Client: The target is the catalytic subunit of molybdopterin synthase from Desulfovibrionaceae, and the site centres on a helix rich in charged residues.

Target sequence: MDISKTIAELKTLPGFLEKVGMVLVHNGVARATSRKGAPVATLEVKVDQDMVEKFRQEGEAMPGMFRVLVEARAGTFAPGDDLLFIVAAGDIREHVLASLTHTLTRIKAEAITKTEIAP

Starting antibody Fv: VH: EVQLVQSGAEVKKPGESLKISCKGSGYDFAKFWIGWVRQMPGKGLEWMGIILAENNIIRYSPSFQGQVTISADKSITTAYLQWSSLKASDTAMYYCARESRRSSGTLEYWGQGTLVTVSS VL: DIVMTQTPLSSPVTLGQPASISCRSSQSLLLLNSNNYLSWLQQRPGQPPRLLIYKASNRASGVPDRFSGSGAGTDFTLKISRVEAEDVGVYYCMQGIYLLLTFGGGTKVEIK

Predicted structure:
């Protein structure tokens, strides 16, 4: 996902000028260390795309939301690679933060499986 | 095993209030949408609304917006459907149903139903 | 609202013969992920509804393979290859795109 291009395209949609006061972006990146600090050389990611779409729709249906866009990548990744993009556009900060938090939390917990491979 | 157990049948008069319940078990209650569906005698199914208890996100059918209140209590894994003032036309079977994990907007597990009778 | 139109309203069928039920939506149920979000429910007399088919063609757990769903976009079909006595009841199509759920009007299947 090209985030700058995606935001520019959102701004062209009917209703954006009236309905959107915030666009918030999650750009999930592969780390060279695990949550417990162990070195990671390679990350294998499996994604349930139907569950991703379900959670995108949930986030988009929350109060004050205009659009929620998601790209969740499956495959083999190196540290520094992008894994997950969420672009959430909505009316006010409180609504957009709540929507991004809900969408991200559901996707990471229930749609993504990661396997970290040590050097 | 996923189960939805609804409160028992109700006989009411017009103008009375009512709150019926749907207790979920066998799954992480707050993480799934619960929907309410009306079936008037001899008629089809009508969607009333849905709730996600984790965030208290509620969506009503346009036909039922302002006519009923949907709520949930996560601590006792229970969803509710509530009327402030019943009408004779509210006589129906009411079902709760849990969304499918596999398919957005699909109601997979159903309660046994609560018969509500409103008559003078 | 997405309107779901179901035909026929009643389907009397000889035991062991096929039955076919049509559902048409006022908008496409095909999303960008290439799935058609159309479900079929069965309601036997005196019972709550039961999920038969999800995403147009996938059988729910425990549903006999004589039930099959097909279709895409706006036109969907439920088929019962050989109707059995326990298949008597009312069948509904259902959609829930963007959390705005609607049902078809129902099709009564009965043994003649």

Consultant: Every structure and outcome here is computed, with no experimental confirmation. Numbering runs sequentially along each chain; binder residues carry VH or VL, and unmarked residues are the target's.

Client: What does VH L52N do in CDR-H2?

Consultant: It is predicted to diminish binding. The leucine grazes E58, H102 and R106. With asparagine the complex cannot be placed reliably, so the cause is unclear.

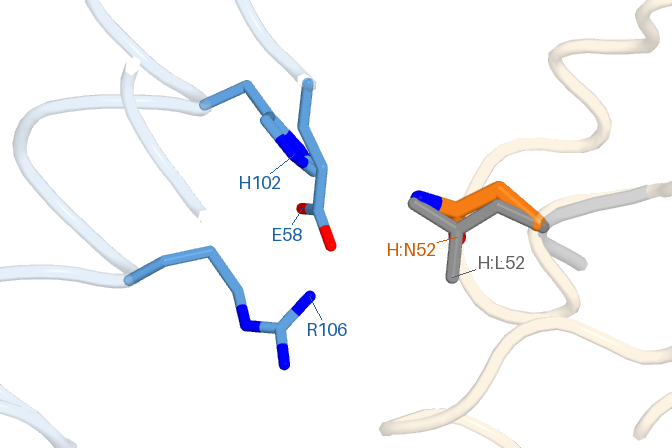
VH L52N overlaid on the earlier pose near E58, H102 and R106, with the old side chain gray, the new orange and target residues blue. Throughout, dashed lines are the polar contacts of just the one model drawn; a bond that most other predictions lack is treated as absent in the text.

Client: And VL N35R with VL Y98H?

Consultant: Together they are predicted to boost binding greatly, giving the best design so far. In CDR-L1, arginine replaces a hydrogen bond to D50 with a salt bridge and rests against Q49. In CDR-L3, histidine hydrogen-bonds to E60 and lies against R67, where tyrosine made only glancing contacts. Both plausibly suit these acidic residues, but neither can take sole credit.

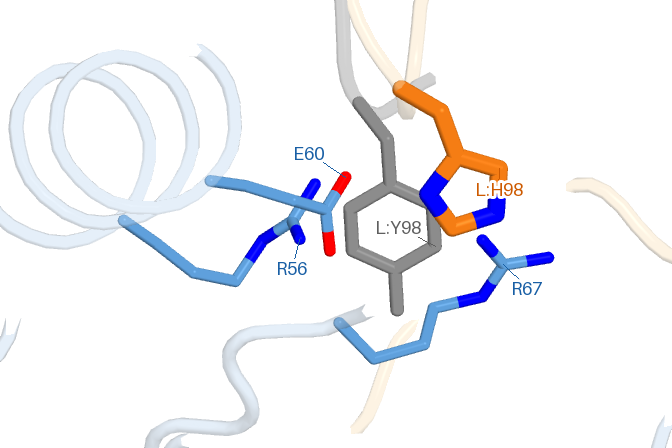
VL Y98H near R56, E60 and R67, with the old binder overlaid on the new pose.

Client: What about VH K31R with VH R59I?

Consultant: Predicted binding diminishes. VH R31 gains a salt bridge to E110 but, like the lysine, sits near positive R106. VH I59 keeps the contact with A61, while VH E54 loses its salt bridge to R106. Either substitution could be responsible.

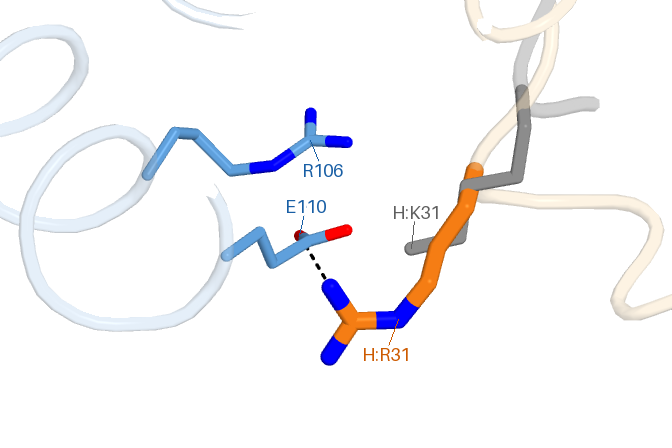
VH K31R beside R106 and E110.

Client: How do VH S104T and VL L99I fare?

Consultant: Expected binding is about the same, so neither is kept. Threonine still touches E53 and K54 but lacks serine's hydrogen bonds to K54 and Q57. Isoleucine adds A61 to leucine's contact with Q57, perhaps compensating.

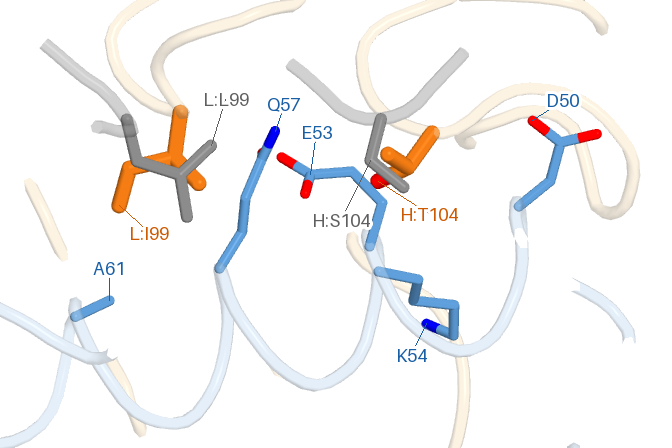
VH S104T and VL L99I among E53, K54, Q57 and A61.

Client: And VH W33F with VL L99F?

Consultant: This step is predicted to boost binding, and both carry forward. The smaller ring in CDR-H1 stays against E58 but leaves A61, while VL F99 contacts A61 instead of Q57. Alanine's small side chain may leave room for a ring to lie against the helix.

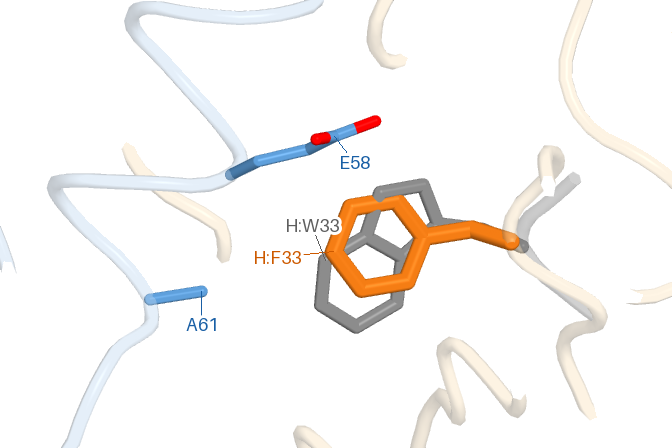
VH W33F beside E58 and A61.

Client: What happens with VH R59I and VH R101G?

Consultant: They are predicted to diminish binding sharply, and no dependable pose emerges. VH R59 had hydrogen-bonded to A61's backbone, while VH R101 paired with D48 and touched M51. Neither replacement side chain can supply those polar contacts, and glycine may also loosen CDR-H3.

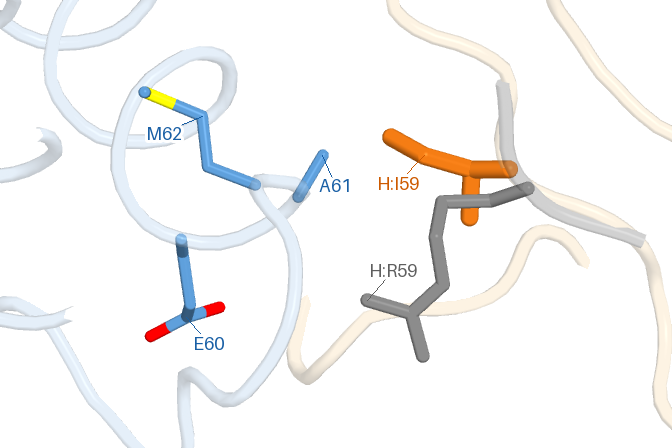
VH R59I overlaid on the earlier pose near E60, A61 and M62.

Client: How about VH L52W?

Consultant: Modelled binding diminishes greatly. Leucine rests on E58, whereas tryptophan meets A61, and VH F32 and VH S104 each lose a contact with K54. Given the asparagine result too, this position seems to prefer a medium-sized hydrophobic residue.

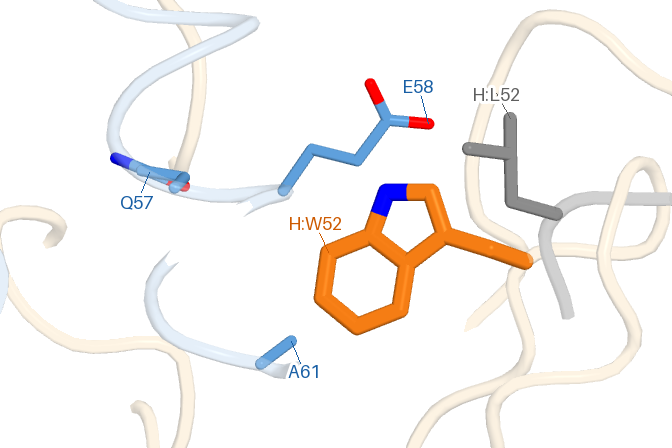
VH L52W near Q57, E58 and A61.

Client: And VH I57M, in the same loop?

Consultant: It is predicted to diminish binding substantially. Methionine keeps isoleucine's contacts with A61 and M62 and adds E58, but VH S104 and VH G105 lose their backbone hydrogen bonds to Q57. The shorter, branched isoleucine may seat the antibody better.

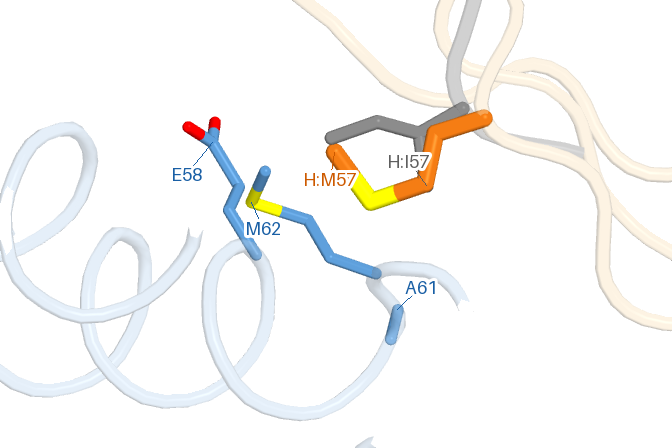
VH I57M beside E58, A61 and M62.

Client: What does VL L31N do?

Consultant: It boosts predicted binding and joins the best design so far. Leucine merely leans on E53; asparagine keeps that contact and adds a hydrogen bond. An amide probably suits the carboxylate better, even though VL R35's salt bridge to D50 and two hydrogen bonds to Q57 disappear.

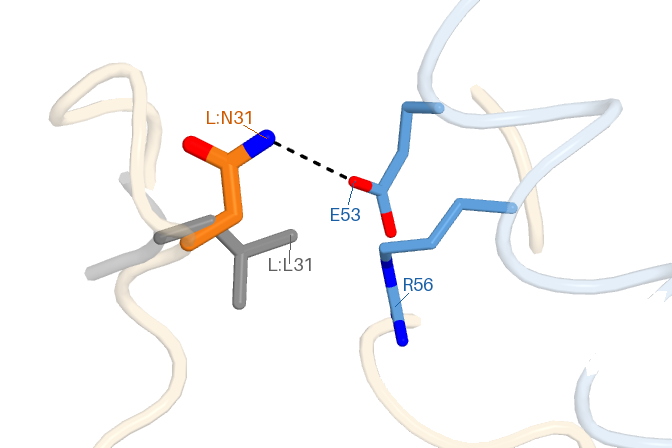
VL L31N near E53 and R56.

Client: What about VL Y37R?

Consultant: Binding is predicted to diminish. Both side chains lie against E53, but arginine forms no salt bridge despite its opposite charge. Tyrosine's ring may fit better, though the contacts do not settle it.

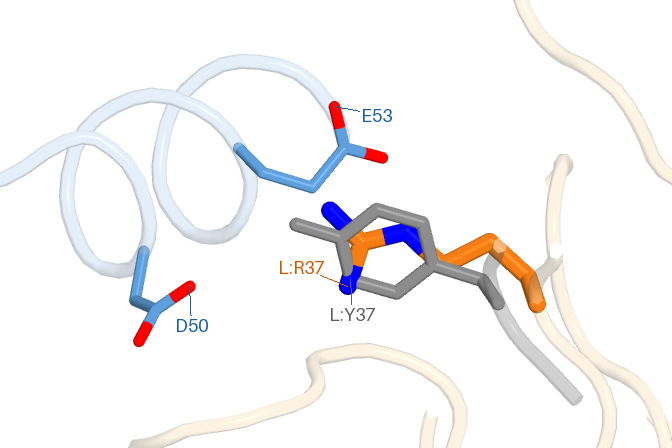
VL Y37R near D50 and E53.

Client: And VH R59T with VL Y37N?

Consultant: The pair greatly diminishes expected binding. Threonine hardly reaches A61, losing arginine's hydrogen bond to its backbone. Asparagine gives up tyrosine's contact with E53, and VL N31's hydrogen bond there goes too. Both replacements may be too short.

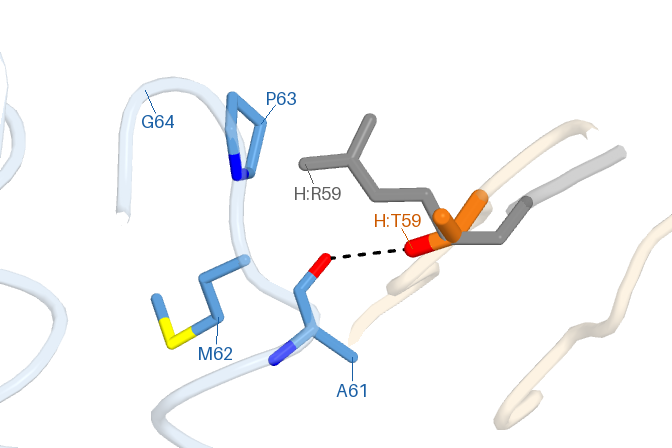
VH R59T near A61, M62, P63 and G64.

Client: How does VL F99L fare?

Consultant: Restoring leucine is predicted to diminish binding, so phenylalanine stays. The ring covers E60 and A61, whereas leucine touches Q57 and A61. This step isolates a benefit of VL F99, possibly its broader surface against the helix.

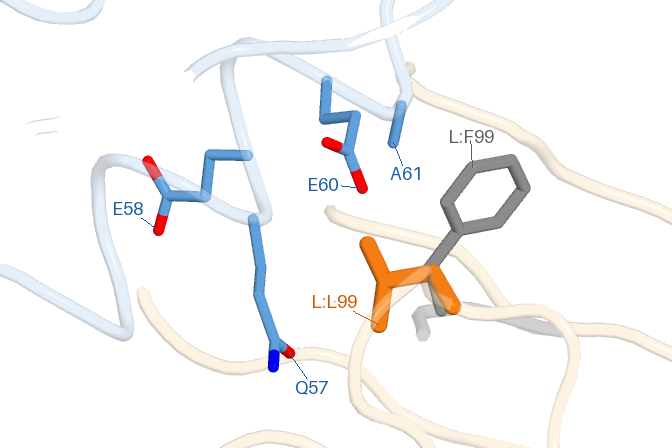
VL F99L among Q57, E58, E60 and A61.

Client: What about VH R102D with VL Y37R?

Consultant: Computed binding diminishes steeply, leaving the pose uncertain. VH R102 only brushed D50, which aspartate might repel, and VL Y37 lay against E53. VL Y37R alone cost less, suggesting that the aspartate adds to the penalty.

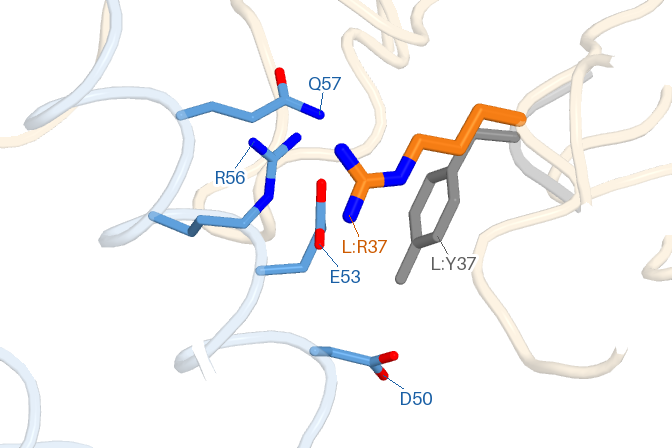
VL Y37R overlaid on the earlier pose near D50, E53, R56 and Q57.

Client: And VL L32K?

Consultant: It is predicted to diminish binding severely. This CDR-L1 leucine lightly touches M1, L69 and V70, a hydrophobic group that may tolerate charge poorly. Without a trustworthy pose for the variant, that remains an inference.

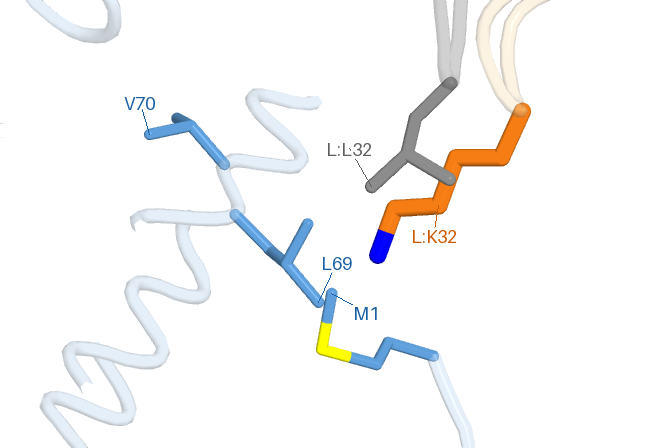
VL L32K overlaid on the earlier pose near M1, L69 and V70.

Client: What does VL L100P do?

Consultant: Proline is predicted to boost binding, and it carries forward. Neither residue touches the target consistently, so the effect looks indirect, perhaps through a stiffer CDR-L3. Elsewhere, VH F33 reaches A61, VH E54 pairs with R106 and VH R59 hydrogen-bonds to E60's backbone, while contacts with E110, K54 and H102 are lost.

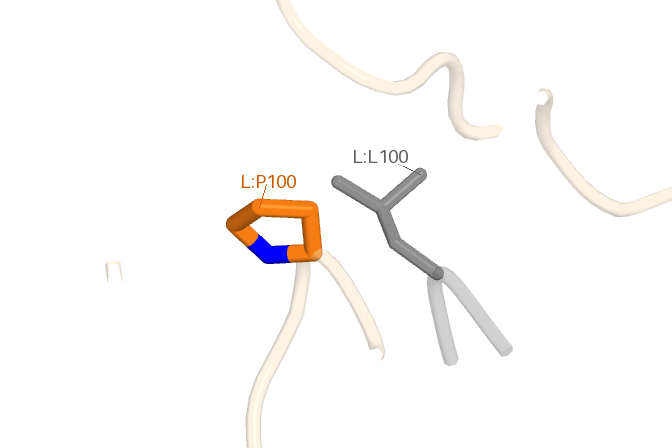
VL L100P, with no target residue close enough to draw.

Client: How about VH F32Y with VH R101M?

Consultant: Predicted binding is essentially unchanged, and neither is kept. Tyrosine loses phenylalanine's faint contact with K54. Methionine settles against M51 and K54, where arginine only skimmed D50, but VH E99 loses its salt bridge to K54, possibly cancelling any gain.

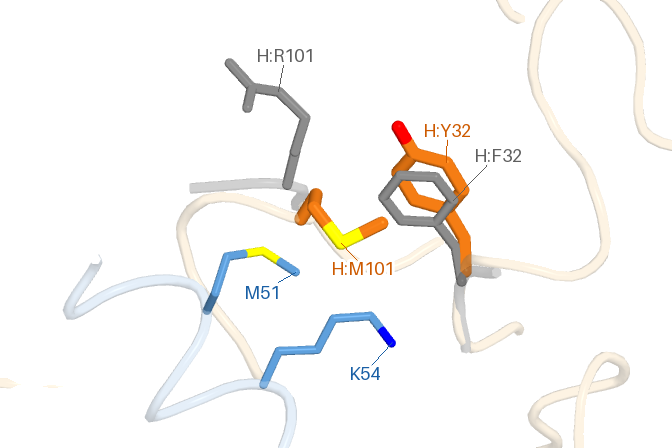
VH R101M and VH F32Y near M51 and K54.

Client: And VH R59E?

Consultant: Reversing the charge is predicted to diminish binding. Arginine lies on A61 and hydrogen-bonds to the backbones of E60 and M65. Glutamate scarcely touches E60 and A61, cannot donate such bonds, and may be repelled by E60.

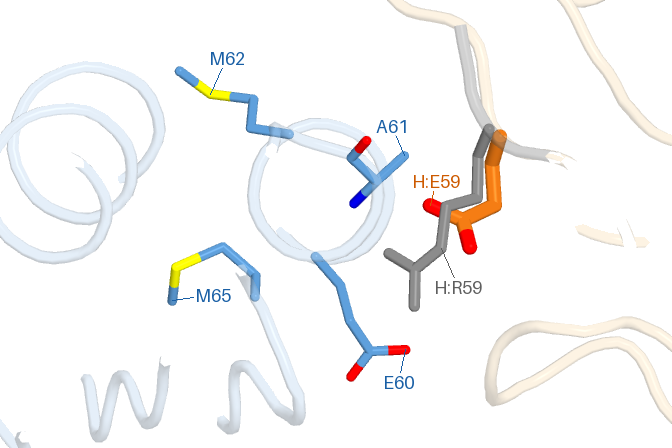
VH R59E near E60, A61, M62 and M65.

Client: Which design ranks highest overall?

Consultant: The one combining VH W33F with VL L31N, VL N35R, VL Y98H, VL L99F and VL L100P. It is predicted to bind far better than the start, with a confidently modelled interface.

Its sequence: VH: EVQLVQSGAEVKKPGESLKISCKGSGYDFAKFFIGWVRQMPGKGLEWMGIILAENNIIRYSPSFQGQVTISADKSITTAYLQWSSLKASDTAMYYCARESRRSSGTLEYWGQGTLVTVSS VL: DIVMTQTPLSSPVTLGQPASISCRSSQSLLNLNSRNYLSWLQQRPGQPPRLLIYKASNRASGVPDRFSGSGAGTDFTLKISRVEAEDVGVYYCMQGIHFPLTFGGGTKVEIK

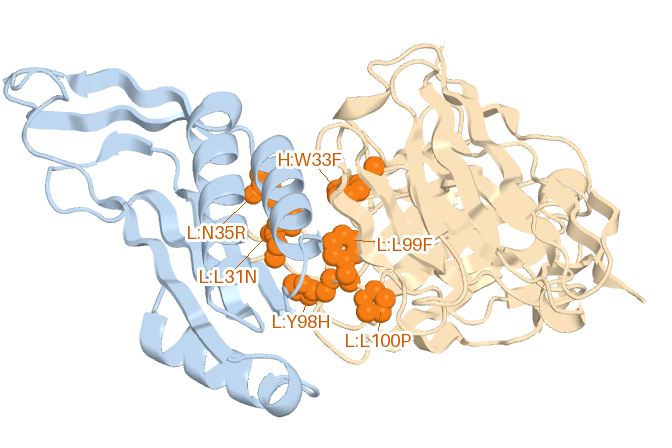
The whole final complex, with the target pale blue, the binder pale orange and side chains that differ from the start as orange spheres.

Client: What does this target want from a binder?

Consultant: The predictions favor hydrophobic side chains around E58, A61 and M62: phenylalanine at VH 33 and VL 99, leucine at VH 52 and isoleucine at VH 57. They also favor keeping VL L32 against the strand at L69 and V70, and VL Y37 against E53.

Polar partners surround these: VL N31 for E53, VL H98 for E60, VL R35 beside Q49, and the long VH R59 for the target's backbone. VH E54, VH E99 and VL K55 form salt bridges with R106, K54 and D50, respectively, while CDR-H3's backbone holds Q57 and VL P100 seems to help indirectly.

The predictions argue against shortening VH R59 or reversing its charge, putting positive charge at VL 32 or VL 37, and swapping VH L52 or VH I57 for longer or bulkier side chains.